Substitutions in an antibody Fv modelled against a papain fold toxin domain

The target was a papain fold toxin domain-containing protein from Pseudomonadota, and the sequence used may represent one domain of it. The binder was an antibody Fv, numbered sequentially along each chain. All structures and binding effects reported here were computed, not measured.

Target: MANSISNVRALAFSVTRKFGLNKCYECAIELRQVLSAAGKKGCILRLKTKGGRGYIVMKDSRFKLPFPTQGDEAIANTGQHFGVYVDGFVFDNVHREGIARGGWLDTFDCDVHSFELTEQDPF

Starting Fv: VH: EVQLVESGGGLVQPGGSLRLSCAASGFTLSDYIMHWVRQAPGKGLEWVASIYALVGDTSYADSVKGRFTISADTSKNTAYLQMNSLRAEDTAVYYCARLLSERESGYGDYFDYWGQGTLVTVSS VL: DIQMTQSPSSLSASVGDRVTITCRASQSIYSGLAWYQQKPGKAPKLLIYSASTLQSGVPSRFSGSRSGTDFTLTISSLQPEDFATYYCQQGSSYPLTFGQGTKVEIK

Predicted complex (target, then binder):
């Protein structure tokens, strides 16, 4: 049996590194396909703002954002963001080598400071 | 200590083929994503192809897709670029480059080490 | 594809000058930008990645900053070894793309 998290992380990174900011859903769909073909089990996580203007930003200590008015500081402008949960980690186009699930939600913010998290599309 | 050495460049006619090599030392090639980046004489830099040998992933610029093949031999710690159906616009210095693997943000792909390059001239 | 537009295409400066080079991305790349230095006949050398993080071994007179899709490389006090061509590169989306370069020449 291969080293499970190191192999998952490397395989996921081969996908996530290719998708820019506007492609979080496409990233999740390709991740699901690639990881499922490699025999991994997981699901897609959907993060949705509970109202507001629909801009999602990263909480980055090196980059203090006022909430953006133009979208170019946001990682999503549809009020939604997607990642793939596998083996305790979430992978997406901004956590390209994965983050522990317990911390994933906490890396994001929006103007209403509140999100709905949904698990969907299991594999 | 990290070193990349390209070889295999030269003069070739349009429609011809060449195979470039990038011999790596000071690190295990399959642990990193390796790239080819080219620079036409007097011009800027253009990304060409990438390989992640650990998982078998490759990517190509549209300008070379279907004509160039990137590969790696992990036992020789060497990456390759097979260039077929060469055109005059492929004339360039070809650099092998290593993707920076350590990032605090986890965002973005950059090249921390480069070889000295090998010149490919496609001319009648 | 994401186009990177550098300015100026060239500049002349004296040792000790403050030099500023800018790069604009055609769409949002967040902090996904690197700066490289290239001297004639040599490979590029990474100076800054993630917009503002200085690569190990690079002098502190080099700095980078971001405002939206506008990125700036600053050399606070130009040294003789800094005369070179500088390139920005976006690392956010494939294909990876470079600015056209800025040649810094001795006045």

The site comprised a target helix bearing A10, L11, F13, S14, R17 and K18, the loop that follows it, and further loops containing D72, E73, V94 and R96. In the starting design, which served as the first lead, the heavy chain covered the helix while the light chain reached mainly toward the loops. Target R17 was shared between them, touching heavy-chain I33, S50 and D109 and light-chain Y94.

1. In predicted binding, the light-chain Y30→W/G91→W variant was severely impaired. Light-chain Y30, in CDR-L1, had rested against target L21 and M58, while G91, in CDR-L3, had only grazed target R96. The variant could not be placed reliably on the target. Two bulky indole rings may have crowded the interface, but their effects could not be separated.

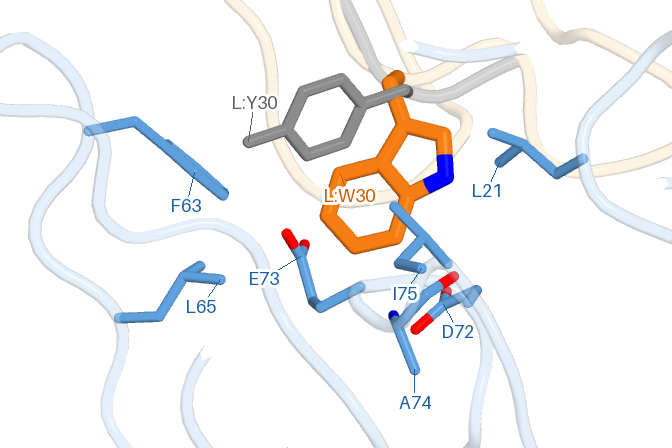
Light-chain Y30→W is overlaid on the earlier pose near target L21, F63 and E73, with the old side chain gray, the new one orange and target residues blue. These views use one predicted model apiece and draw its polar contacts as dashes; the description keeps to bonds found in a majority of the models.

2. Incorporating heavy-chain T58→R/light-chain Y30→L was predicted to boost affinity. Light-chain L30 kept the contact with target L21 and exchanged M58 for E73, while light-chain framework residue R66 gained a hydrogen bond to the backbone of target D72. Heavy-chain position 58, in CDR-H2, only brushed target K18 before and after. The contacts suggested that the smaller leucine let the light chain settle against the loop, although neither substitution was tested alone. This variant became the current lead.

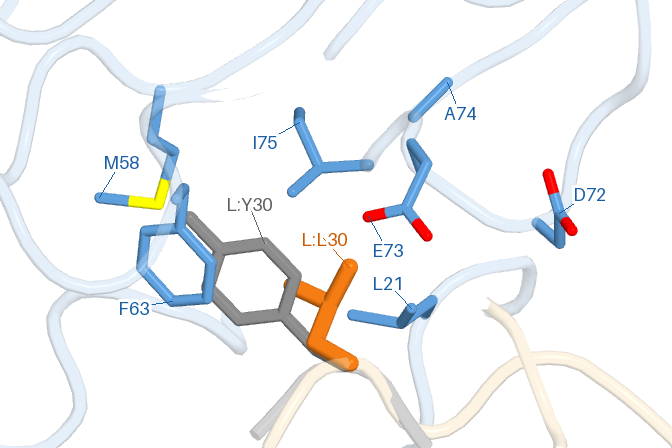
Light-chain Y30→L is shown with target L21, M58, D72 and E73.

3. Within the binder, the heavy-chain D57→N/light-chain I29→L change left computed affinity about the same. The neutral amide at heavy-chain position 57 stayed against target S14 but gave up the salt bridges to R17 and K18. Light-chain position 29 lost a marginal contact with target L21, and light-chain S93 gained a hydrogen bond to the backbone of target G20. Either the salt bridges contributed little or their loss was offset. The lead was retained.

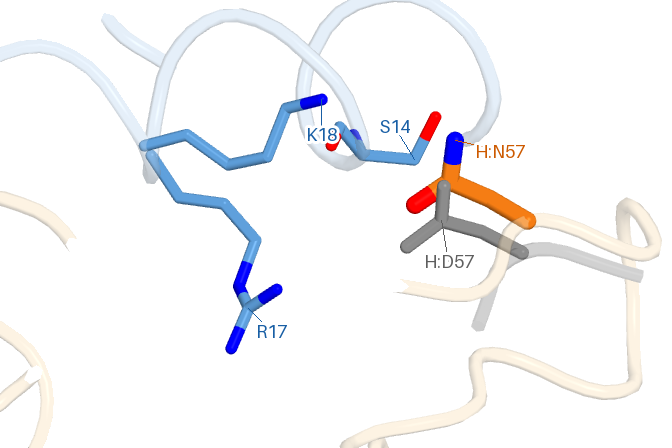
Heavy-chain D57→N is shown with target S14, R17 and K18.

4. The complex between the target and the heavy-chain S59→R/light-chain S93→Y variant was predicted to be much weaker than that of the current lead. Heavy-chain S59 had hydrogen-bonded to target K18, and light-chain S93 had lain loosely beside target K18, F19 and G20. No dependable binding geometry emerged. An arginine facing a lysine could have been repelled, and the tyrosine may have been too large for its place. Both were discarded.

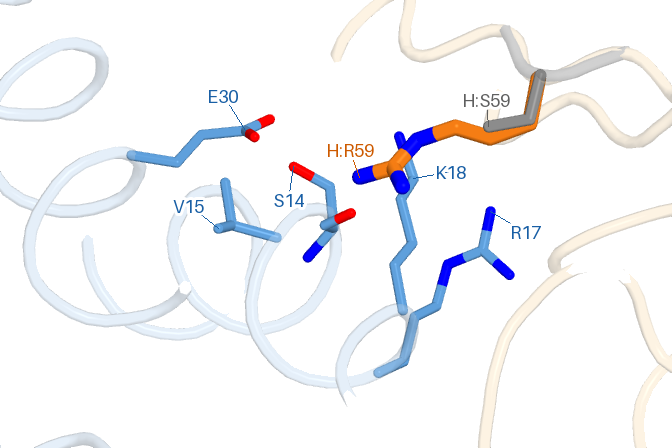
Heavy-chain S59→R is overlaid on the earlier pose near target S14, R17 and K18.

5. Against the current lead, heavy-chain I33→F/G106→S was predicted to make a poorer binder. The phenylalanine, in CDR-H1, added target S14 to the F13 and R17 contacts of isoleucine, while CDR-H3 position 106 made no lasting contact in either form. Light-chain S93 gained its bond to the target G20 backbone, but heavy-chain Y52 lost target A10, heavy-chain S59 lost target K18 and light-chain L30 lost target E73. The larger ring may have displaced its neighbours, or the loss of glycine may have altered CDR-H3. The lead stood.

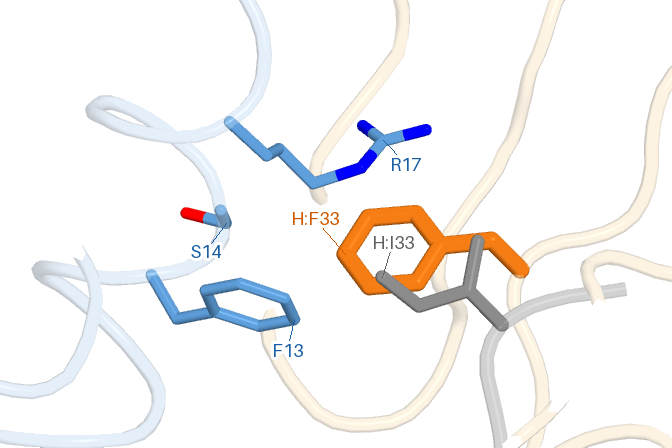
Heavy-chain I33→F is shown with target F13, S14 and R17.

6. Computation for heavy-chain Y107→L/light-chain Y94→E gave tighter binding to the target. Light-chain E94 replaced the tyrosine's hydrogen bond and packing against target R17 with a salt bridge, while keeping the packing and backbone hydrogen bond with K18. Light-chain S93 also bonded to the target G20 backbone. Heavy-chain position 107 lost its packing on target V94 and only skimmed R96. A carboxylate beside two basic target residues seemed the likelier source of the gain. Both substitutions were carried forward.

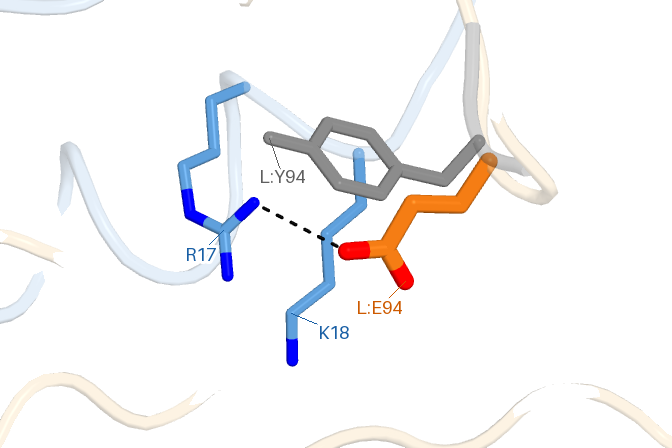
Light-chain Y94→E is shown with target R17 and K18.

7. Binding of the heavy-chain Y52→R/light-chain S28→Y variant was predicted to be greatly impaired. Heavy-chain Y52 had covered target A10 and S14, and light-chain S28 had sat against target D72, hydrogen-bonded to its backbone. The model gave no trustworthy arrangement. A charge on the uncharged patch of helix, or a large ring in place of a close serine contact, could each have been responsible. Neither was kept.

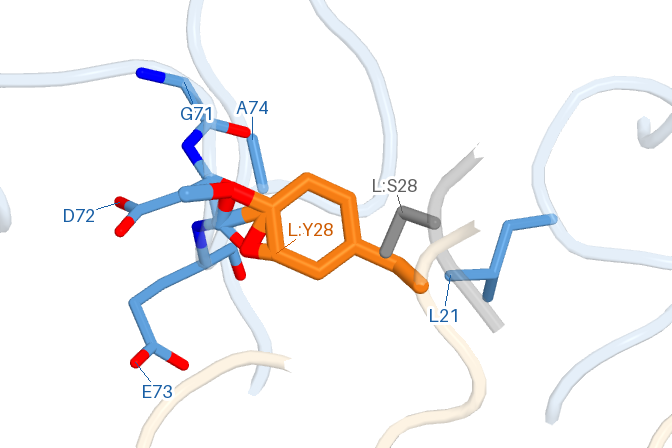
Light-chain S28→Y is shown with target G71, D72 and E73.

8. Introducing heavy-chain Y52→D/L107→I was expected to reduce affinity sharply. The complex was again too uncertain for contacts to be assigned. Because heavy-chain L107 had only skimmed target R96 and its replacement was chemically similar, suspicion fell mainly on the short, charged aspartate, which could hardly cover target A10 and S14 as the ring had. The lead was unchanged.

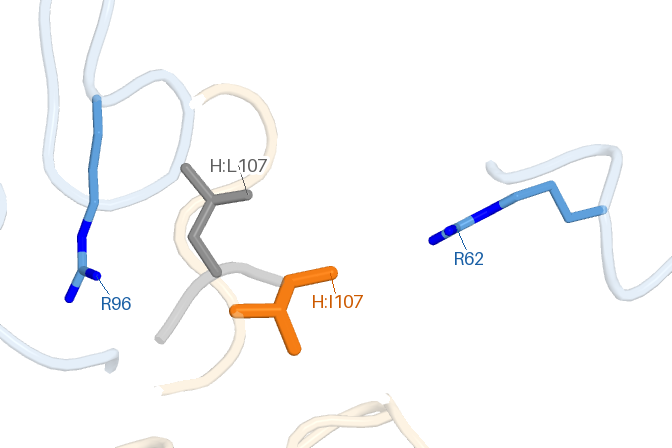
Heavy-chain L107→I is shown with target R62 and R96.

9. The heavy-chain L107→R/light-chain E94→Y change decreased the binder's modelled affinity. Heavy-chain R107 formed a new salt bridge with target D60, whereas the restored light-chain tyrosine returned to hydrogen bonding and packing with target R17 in place of a salt bridge. Together with variant 6, this supported glutamate at light-chain position 94, although heavy-chain position 107 changed on both occasions. The variant was set aside.

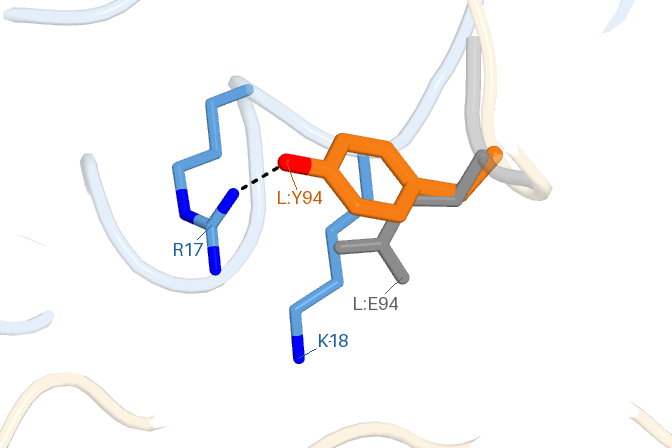
Light-chain E94→Y is shown with target R17 and K18.

10. The heavy-chain D109→T/light-chain L30→G variant was predicted to hold the target far less tightly than the current lead did. Threonine removed the CDR-H3 salt bridge and packing with target R17, and glycine removed most of the contact with target L21 and all of that with E73. Light-chain R66 and S93 lost their hydrogen bonds to the backbones of target D72 and G20, respectively, though S93 gained packing on target F19. Two anchors appeared to have been weakened at once, and the lead was kept.

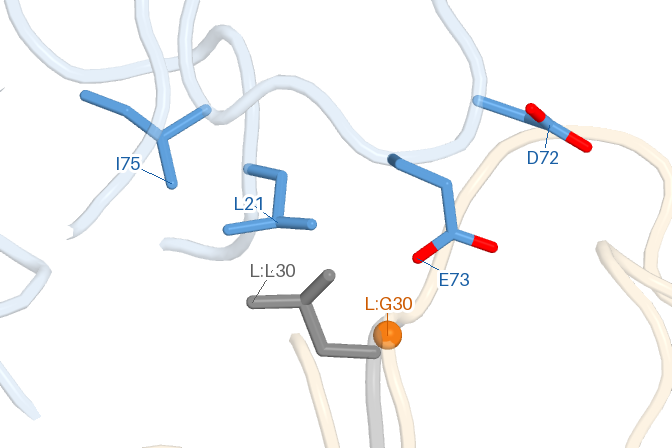
Light-chain L30→G is shown with target L21, D72 and E73.

11. Relative to the current lead, heavy-chain I33→R/S105→N was predicted to yield a much poorer binder. Heavy-chain I33 had packed against target F13 and R17, while S105 had made only glancing contact with target V94. No credible complex was obtained. The arginine probably suited neither the hydrophobic ring of target F13 nor the positive charge of R17, but the asparagine could not be excluded as a cause. Both were dropped.

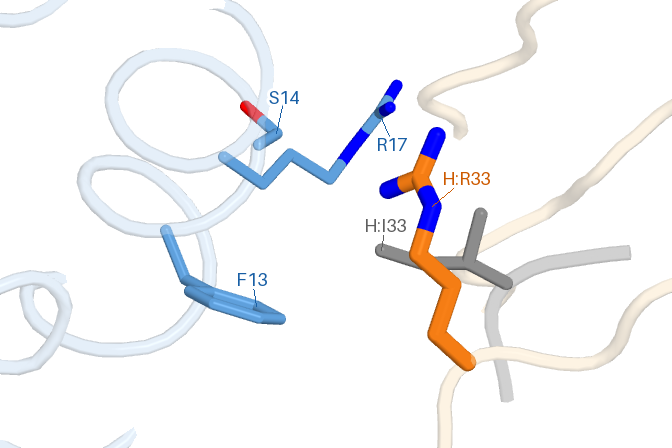
Heavy-chain I33→R is shown with target F13, S14 and R17.

12. For heavy-chain D57→H/light-chain S93→E, the computed result was tighter binding. Light-chain E93 traded the serine's hydrogen bonds to the backbones of target K18 and G20 for packing along F19, G20 and K23 and a salt bridge to K23. Heavy-chain H57 stayed on target S14 and hydrogen-bonded to K18, giving up the aspartate's salt bridges, which variant 3 had suggested were dispensable. Heavy-chain L107 and light-chain L30 both gained contact with target F63. The new charge pair and the added hydrophobic packing plausibly explained the gain, and this variant became the current lead.

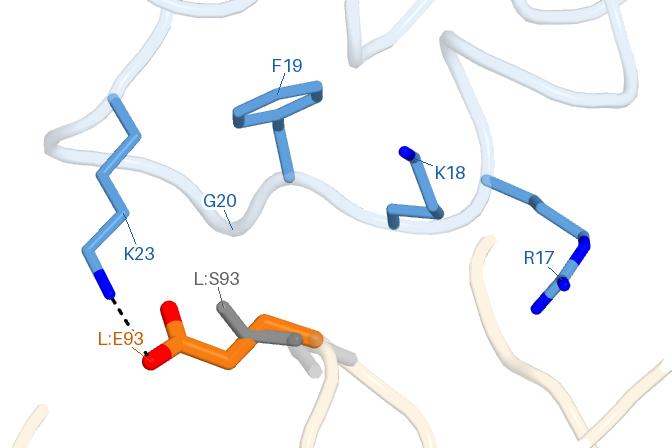
Light-chain S93→E is shown with target K18, F19, G20 and K23.

13. In modelled binding, the heavy-chain D109→E/light-chain E93→Y variant was strongly impaired, and its position on the target was unresolved. Tyrosine could not preserve the salt bridge from light-chain position 93 to target K23, and it had also been present in variant 4. Heavy-chain E109 kept the negative charge, but its extra methylene may have spoiled the fit to target R17. Neither substitution was adopted.

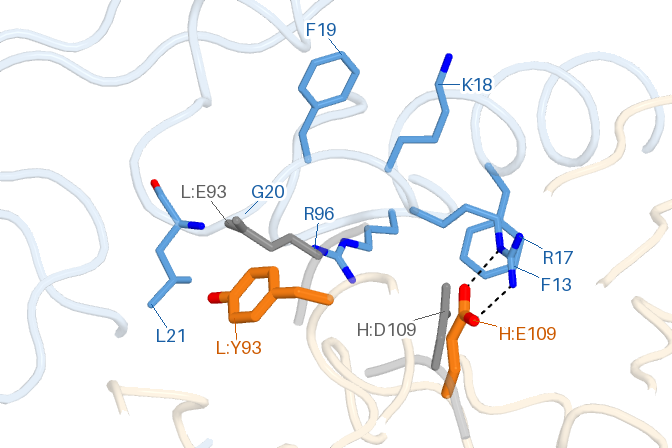
Light-chain E93→Y and heavy-chain D109→E are shown with target R17, K18, F19 and G20.

14. Incorporating heavy-chain Y52→E/V55→Y was predicted to reduce affinity. Heavy-chain E52 kept target S14 and Y55 kept target L11, but both lost A10. A new hydrogen bond from heavy-chain H57 to target E30 apparently did not compensate for uncovering this small hydrophobic residue. The lead was retained.

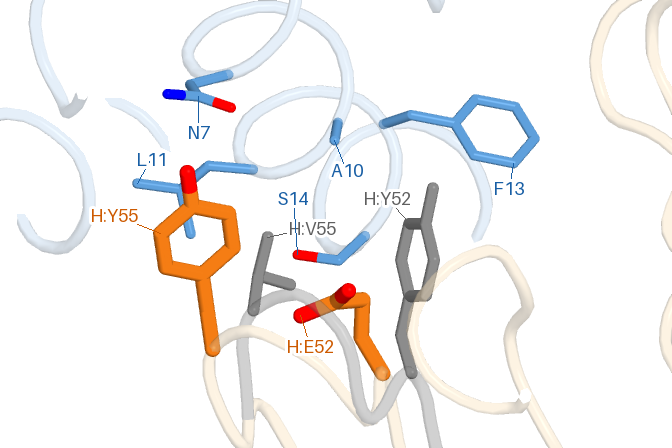
Heavy-chain Y52→E and V55→Y are shown with target A10, L11 and S14.

The best design was variant 12, which carried heavy-chain D57→H/T58→R/Y107→L and light-chain Y30→L/S93→E/Y94→E. It was predicted to bind far better than the starting design, and its interface was modelled with confidence.

Final Fv: VH: EVQLVESGGGLVQPGGSLRLSCAASGFTLSDYIMHWVRQAPGKGLEWVASIYALVGHRSYADSVKGRFTISADTSKNTAYLQMNSLRAEDTAVYYCARLLSERESGLGDYFDYWGQGTLVTVSS VL: DIQMTQSPSSLSASVGDRVTITCRASQSILSGLAWYQQKPGKAPKLLIYSASTLQSGVPSRFSGSRSGTDFTLTISSLQPEDFATYYCQQGSEEPLTFGQGTKVEIK

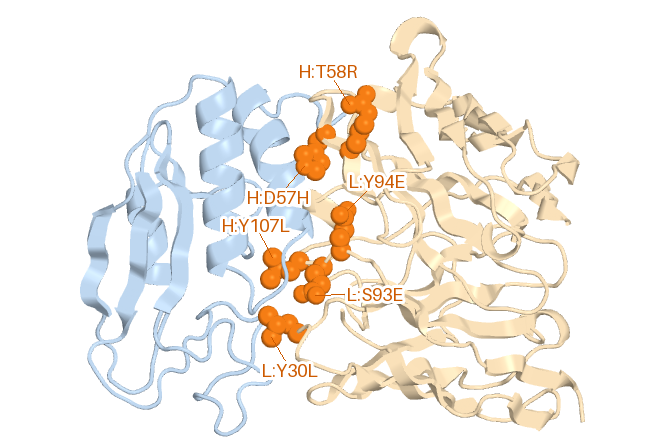
The whole final complex is shown with the target pale blue, the binder pale orange and the side chains that differ from the start as orange spheres.

Because substitutions came in pairs, preferences at single positions remained inferences. The predictions favored acidic side chains facing the target's basic residues: heavy-chain D109 and light-chain E94 at target R17, and light-chain E93 at target K23. Heavy-chain position 57, by contrast, did not appear to need a charge. On the helix, they favored uncharged packing by heavy-chain I33, Y52 and V55 over target F13, S14, A10 and L11. At the loops, they favored medium-sized hydrophobic residues, light-chain L30 and heavy-chain L107, around target L21, F63 and V94, with light-chain S28 and R66 holding target D72 and E73. They disfavored variants with a charge at heavy-chain position 52, arginine at heavy-chain 33 or 59, a replacement for heavy-chain D109, glycine at light-chain 30, or large aromatic rings at heavy-chain 33 or 55 or light-chain 28, 30, 91 or 93.